# Mutating a minibinder against a small CPxCG-related zinc finger protein

The target is a small CPxCG-related zinc finger protein from Halobacteriales. Its site combines hydrophobic and charged residues on helices with a proline-containing loop.

Target sequence: MDCATCGGDTLLVSAPDLGAYLPGEPETVSVCRSCLSVAPAETEPTDDRTAVAALSTGLPDDPDTALALALFVTLCESLALYRSEIEVLVERIERAGVDPLSALDYLQEDPALDLALDVERRRHQLVQLLD

Starting binder, 94 residues: NRRRRRRLSKSQRRIEMSELISEAYEFIAKLKSGQELSEQEEFILKKLMERAQEFLELNPEDVGDLIEALKELAEALEEGGYRPFAERIRRILQ

Co-folded model of the target and the binder:
């Protein structure tokens, strides 16, 4: 139940649509309440997906979009490894009406969160990638 | 959107290569310390090999540092008991 990235508490939610991005194609993922890191979980979900959207007012209310954004934050730690996955997630997030770069800026400033991602540096890299 | 994925600037190309090299040396250090790779680390290693292969196919110039890092990684993988991964890297480098 502890986040492998920062040691924080995690939510366990059903997210089979994110399985392709994670080892083992999991049906359940953990989402860190503090750093938003998404990881595979081998247990049944214990939390409603709406709890993810509630972690920050900077996350969209739609749970699917909130999960996609959390995964986007996670994969941006290794942008070179996940370039194509990030592009797909960006398109998905934008279709839901959310600007992922603006969302990153907001999440970085949210005192409820403590992102491991260097948002300022990654933002510049993402602008170059998507331009 | 595929247009943007295939049209890296020179500066973005160097950044991507540098990150791939850094990931490779992180694995090399872990393997040389005698540590076993977790399931998550094997997944990340497979992603690294996929990205490195794509990068080398699209960027034939100035890739010597990446090639050297991948050669060292293959040797570390073989010594660590991960011969199938080492062979995959060697095929990428052919």

Initially, binder helices 1 and 2 rest against target A80, L81 and Y82. Helix 1 also reaches target R121, R122 and Q125, and helix 2 reaches target L22, P23 and E85.

All structures and changes in binding here are computed, not measured. Each trial mutates the running best, initially the starting binder, and is compared with it. Residues belong to the binder unless marked as the target's.

## Trial 1: E19Q + F43R

What follows from neutralizing an acid and replacing a ring with arginine?

Result: Predicted binding is weaker. E19 forms salt bridges with target R121 and R122, while F43 rests on target L22 and P23. Disrupting either could matter, but the variant has no reliable placement to inspect.

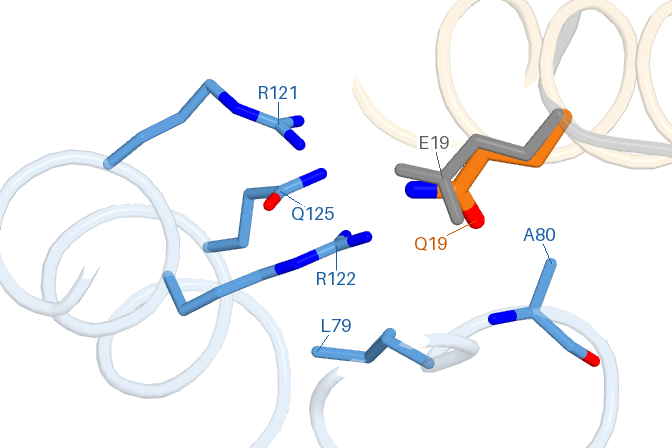
E19Q overlaid on the earlier pose near target A80, R121 and R122, with the old side chain gray, the new orange and target residues blue. Here and below, any dashes link polar atoms that lie close in one sampled model; the text follows the consensus of the predictions, so the two can differ.

## Trial 2: R4D + Q40Y

How does a loop charge reversal fare alongside a new tyrosine?

Result: Predicted affinity falls, and the binding position is uncertain. Beforehand, R4 grazes target D131 and Q40 lies against target P23. Neither mutation can be blamed alone.

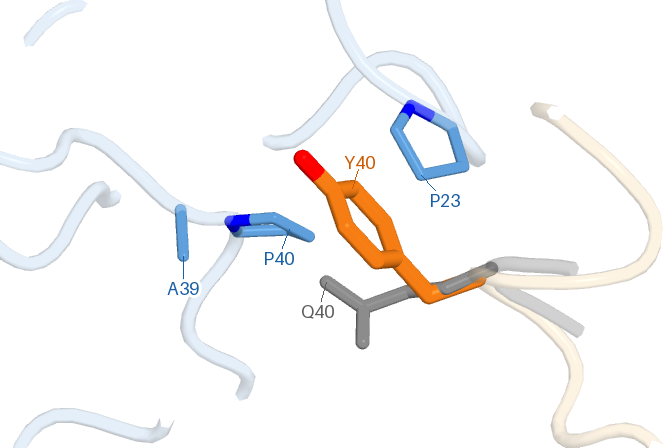
Q40Y beside target P23, A39 and P40.

## Trial 3: E39M + L48F

What do methionine and phenylalanine do on helix 2?

Result: The modelled interaction gets weaker, with no dependable pose. E39 only brushes target G24, whereas L48 sits against target L81, where a larger ring may fit poorly.

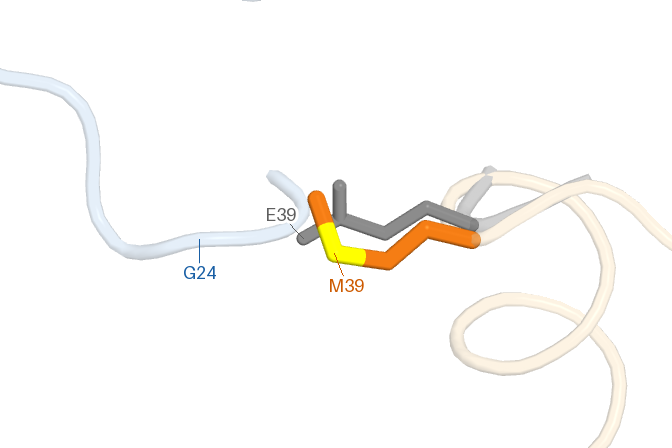
E39M overlaid on the earlier pose near target G24.

## Trial 4: E16M + R51K

What happens when an acid turns hydrophobic and arginine becomes lysine?

Result: Predicted affinity rises, making this the running best. M16 on helix 1 keeps its predecessor's contact with target A80 and adds target L129, plausibly suiting these nonpolar neighbors. K51, like R51, touches target L81.

The binder shifts: Q12 hydrogen-bonds to the target's Q128 backbone and meets its L129, and I15 meets target Q125. Packing is lost between E19 and target A80, Q40 and target P23, and F43 and target L22.

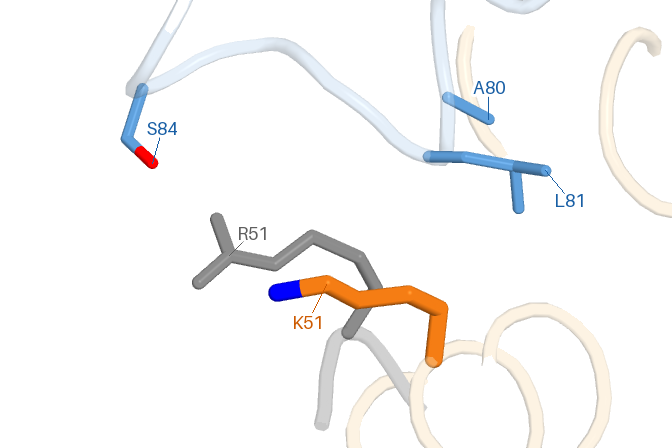
R51K beside target A80, L81 and S84.

## Trial 5: S18E + K47R

How does binding respond to an added acid and a lysine-to-arginine swap?

Result: The modelled interaction gets stronger, and both mutations carry forward. R47 on helix 2 retains lysine's packing against target L81 and Y82 and its salt bridge to target E85. It adds a hydrogen bond to the target's L81 backbone, a possible source of the gain. Position 18 has no lasting contact either way, while R4 gains a salt bridge to target E87.

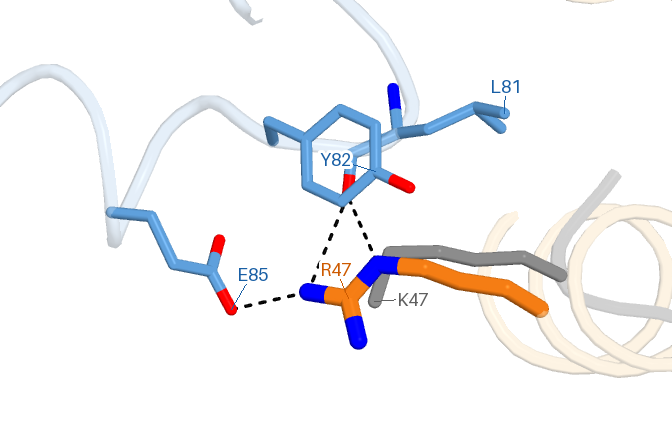
K47R beside target L81, Y82 and E85.

## Trial 6: R4H + E23Y

What if rings replace two charged side chains?

Result: This is expected to be a weaker binder. H4 loses the salt bridge to target E87, although Y23 on helix 1 preserves glutamate's contacts with target S78 and L81. E19 also loses its bonds to target R121 and Q125, and R47 its packing against target L81.

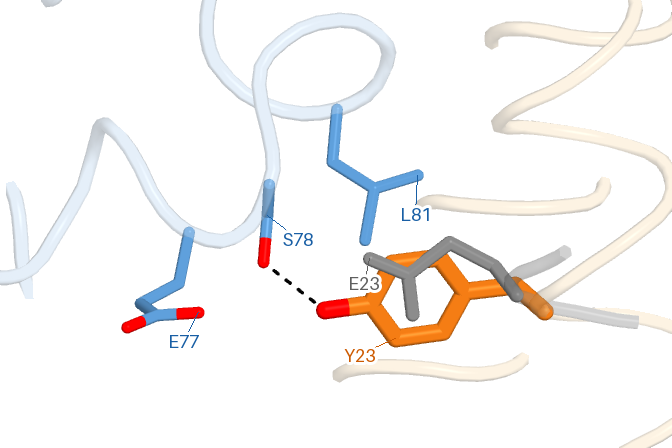
E23Y beside target E77, S78 and L81.

## Trial 7: S11A + E23F

What comes of making helix 1 less polar?

Result: Predicted affinity drops. F23 still lies against target S78 and L81 but cannot form glutamate's hydrogen bond to that serine, and E19 loses its own to target Q125. Position 11 skims target Q128 either way, so the lost hydrogen bonds may be the cost.

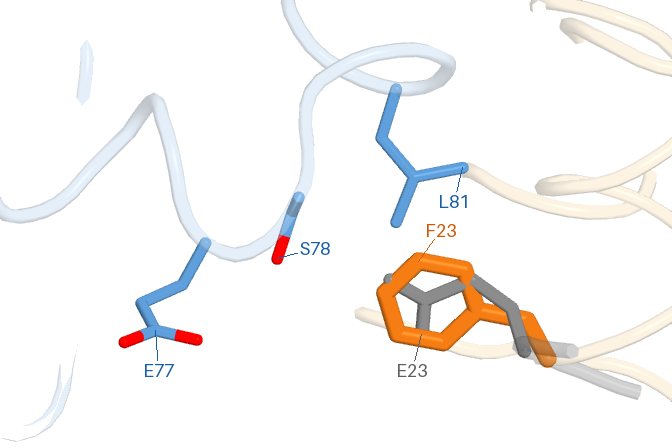
E23F beside target E77, S78 and L81.

## Trial 8: R4I + L20I

How does isoleucine fare in the loop and helix 1?

Result: Predicted binding is far weaker, and no reliable pose emerges. Isoleucine cannot reproduce R4's salt bridge to target E87, and its branching may disturb the fit L20 has against target A80.

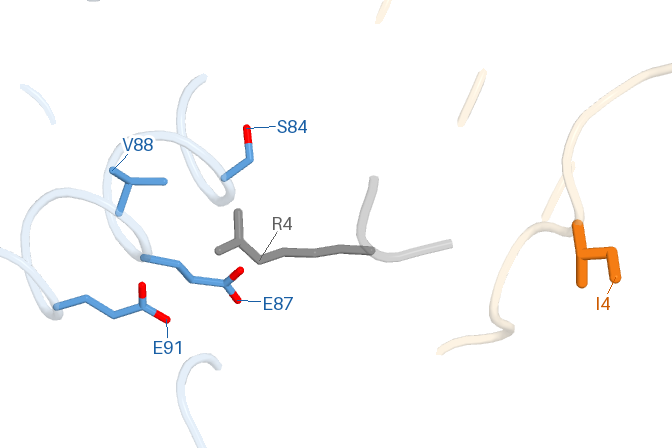
R4I overlaid on the earlier pose near target S84, E87 and E91.

## Trial 9: L20P + Q40E

What do a helical proline and an extra acid bring?

Result: The modelled interaction gets much weaker, leaving the placement unresolved. Proline may distort helix 1 where L20 meets target A80. Q40 only grazes target P40, though a charge there could also hurt.

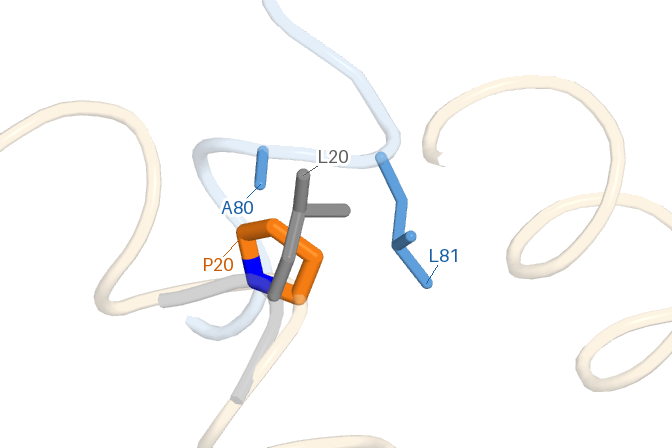
L20P overlaid on the earlier pose near target A80 and L81.

## Trial 10: R4Y + L8I

What happens when only the N-terminal loop changes?

Result: Predicted affinity falls sharply, without a trustworthy pose. L8 has little contact with target R83, so losing R4's charge pairing with target E87 is the more apparent explanation, though unproven.

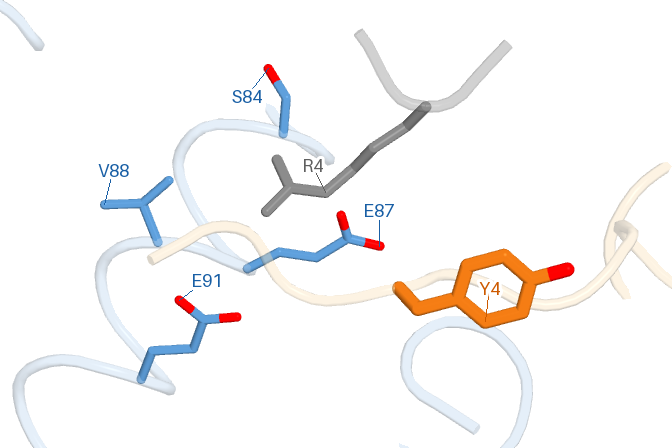
R4Y overlaid on the earlier pose near target S84, E87 and E91.

## Trial 11: R4T + K51R

How does a loop threonine combine with restoring R51?

Result: A far weaker binder is expected, and its position is uncertain. Threonine cannot form R4's salt bridge to target E87. Both lysine and arginine at 51 contact target L81 in earlier designs, leaving that reversal's role unclear.

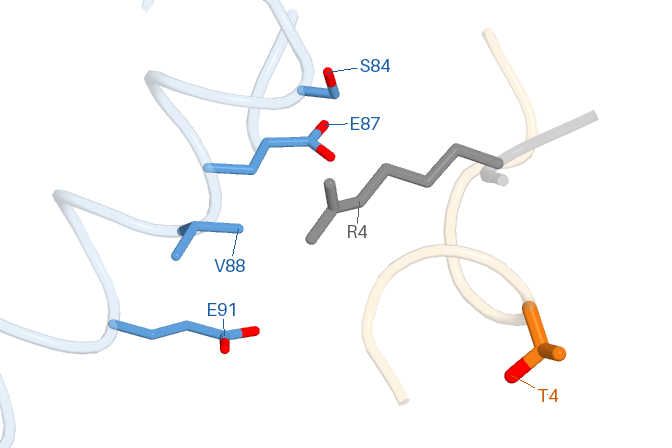
R4T overlaid on the earlier pose near target S84, E87 and E91.

## Trial 12: M16W + E19Y

What do aromatic side chains do at positions 16 and 19?

Result: Predicted binding weakens greatly, with no dependable placement. In the running best, M16 nestles against target A80, R83 and L129, and E19 bonds to target R121, R122 and Q125. The rings remove a charge and may crowd this surface.

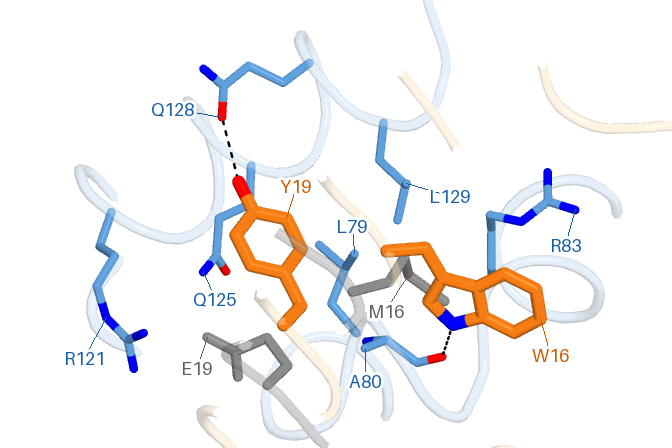
E19Y and M16W near target A80, R83, R121, Q125 and L129.

## Trial 13: E19K + L20F

What if position 19 reverses charge and its neighbor grows?

Result: Predicted affinity plunges, and the pose is unresolved. Lysine may repel target R121 and R122, which E19 attracts, while phenylalanine may be too bulky for L20's place against target A80.

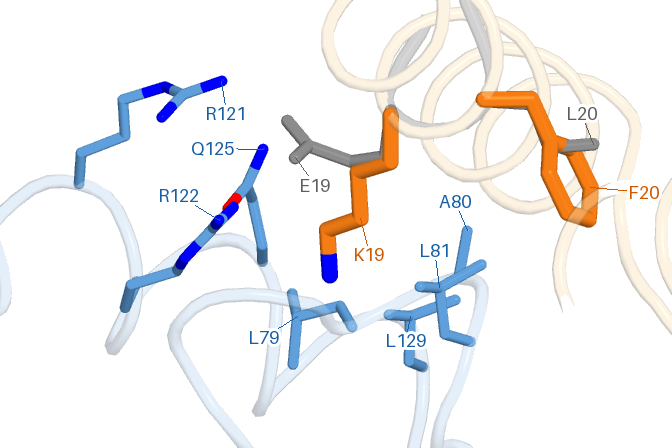
E19K and L20F overlaid on the earlier pose near target A80, R121 and R122.

## Trial 14: E19P + R47M

How do proline and methionine fare in place of charged residues?

Result: The modelled interaction is far weaker, with no reliable pose. Neither E19's salt bridges to target R121 and R122 nor R47's to target E85 can survive, and proline may also kink helix 1.

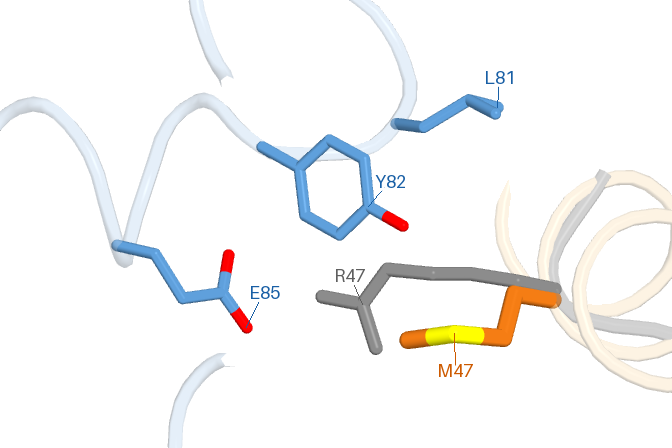
R47M overlaid on the earlier pose near target L81, Y82 and E85.

## Trial 15: R4N + E19Q

What follows when neutral amides replace two charges?

Result: Predicted binding is weaker. N4 touches target S84 instead of pairing with target E87. Q19 meets target A80 and hydrogen-bonds to target R122, but lacks glutamate's salt bridges and its bond to target Q125. The new contacts apparently do not compensate.

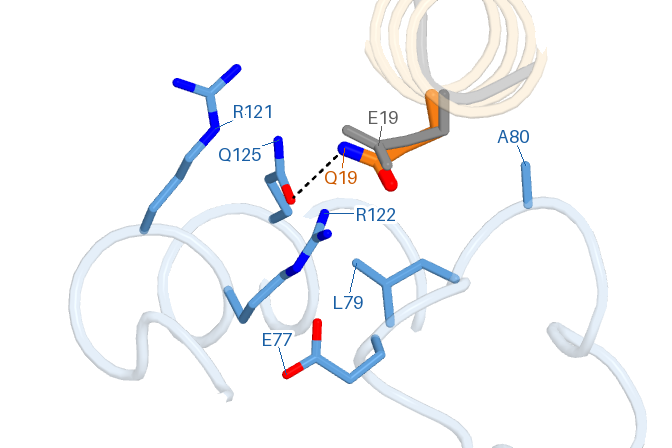
E19Q beside target A80, R121, R122 and Q125.

## Trial 16: E19S + Q40Y

How does a smaller residue at 19 combine with a larger one at 40?

Result: Predicted affinity rises greatly, giving a new running best. S19 gives up bonds to target R121, R122 and Q125, instead hydrogen-bonding to the backbone of target L79 and A80 and packing against the latter. E18 takes over the salt bridge to target R121.

Y40 lies against target P23 and P40, whereas Q40 only grazes the latter. Serine's size probably permits a close approach, and aromatic rings often suit prolines. Q40Y also appears in trial 2's loss, so its value may depend on context.

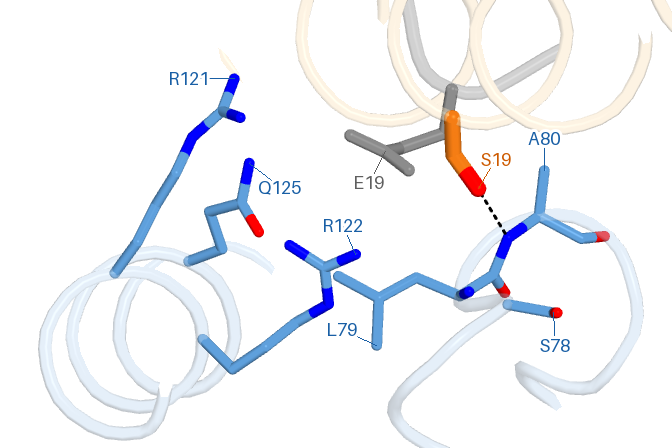
E19S beside target L79, A80, R121 and R122.

## Trial 17: R2V + R47M

What happens when two arginines become hydrophobic?

Result: Predicted binding is essentially unchanged, and the running best stays. Position 2 has no lasting contact either way. M47 keeps the packing against target L81 and Y82 but loses the backbone hydrogen bond and salt bridge, suggesting that packing matters most here. That points toward E19P as the cause of trial 14's loss.

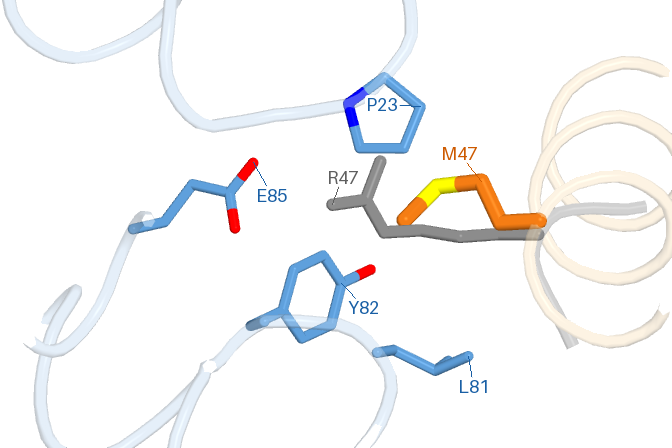
R47M beside target P23, L81, Y82 and E85.

## Trial 18: F43L + E87D

What comes of trimming a hydrophobic residue and an acid?

Result: The modelled interaction gets much stronger, and both mutations join the running best. L43 on helix 2 contacts target P23 as F43 does, and binder position 87 on helix 4 has no persistent target contact either way. The contacts do not explain this gain.

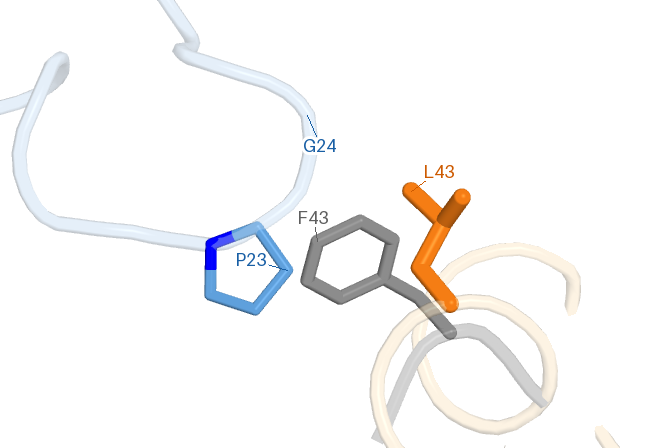
F43L beside target P23 and G24.

## Trial 19: S19E + Y40E

What does glutamate do at both 19 and 40?

Result: This is expected to be a far weaker binder, with an uncertain pose. It removes the serine that bonds to the backbone of target L79 and A80, and the ring against target P23 and P40. Either loss could contribute.

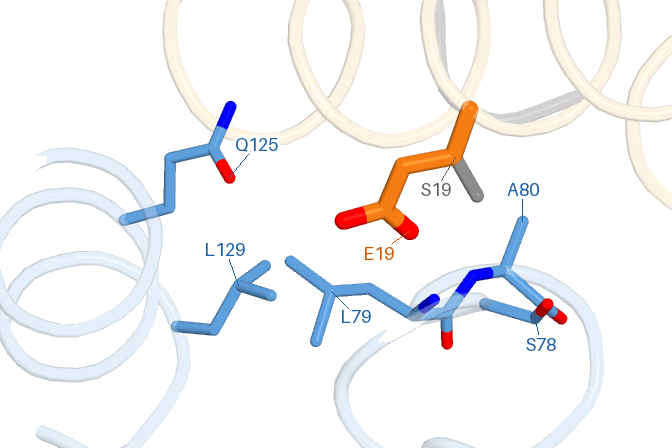
S19E overlaid on the earlier pose near target L79, A80 and Q125.

## The final design

The overall best comes from trial 18 and carries E16M + S18E + E19S + Q40Y + F43L + K47R + R51K + E87D. Its predicted binding is far stronger than the starting binder's, and its interface is modelled with confidence.

Final sequence: NRRRRRRLSKSQRRIMMESLISEAYEFIAKLKSGQELSEYEELILKRLMEKAQEFLELNPEDVGDLIEALKELAEALEEGGYRPFADRIRRILQ

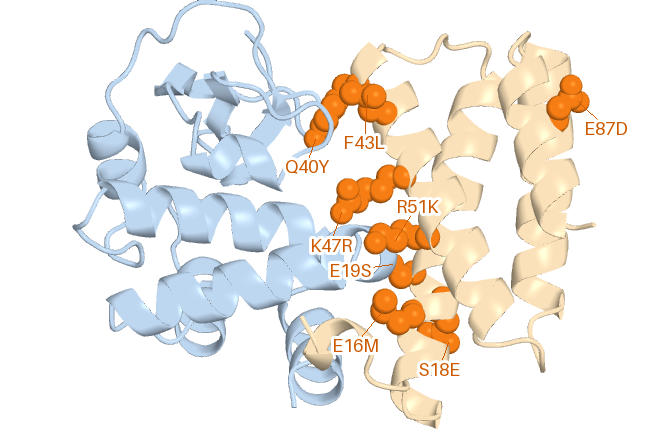
The final complex, with the target pale blue, the binder pale orange and side chains that differ from the start as orange spheres.

## What this target wants

On helix 1, the predictions favor a flexible hydrophobic M16 against target A80, R83 and L129, a small hydrogen-bonding S19 at the backbone of target L79 and A80, and an acidic E18 facing target R121. L20 rests on target A80, E23 bonds to target S78, and S11, Q12 and I15 cover the patch formed by target Q125, Q128 and L129.

On helix 2, they favor an aromatic Y40 against target P23 and P40, with leucine at 43. Positions 47, 48 and 51 supply nonpolar surface around target L81, with arginine or methionine apparently acceptable at 47. Because mutations come in pairs, these individual preferences remain inferences.

The predictions disfavor variants with proline in helix 1, aromatic rings at 16, 19, 20, 23 or 48, lysine at 19, or glutamate at 40. Every variant replacing R4 also has weaker predicted binding, although R4 is absent from the final interface.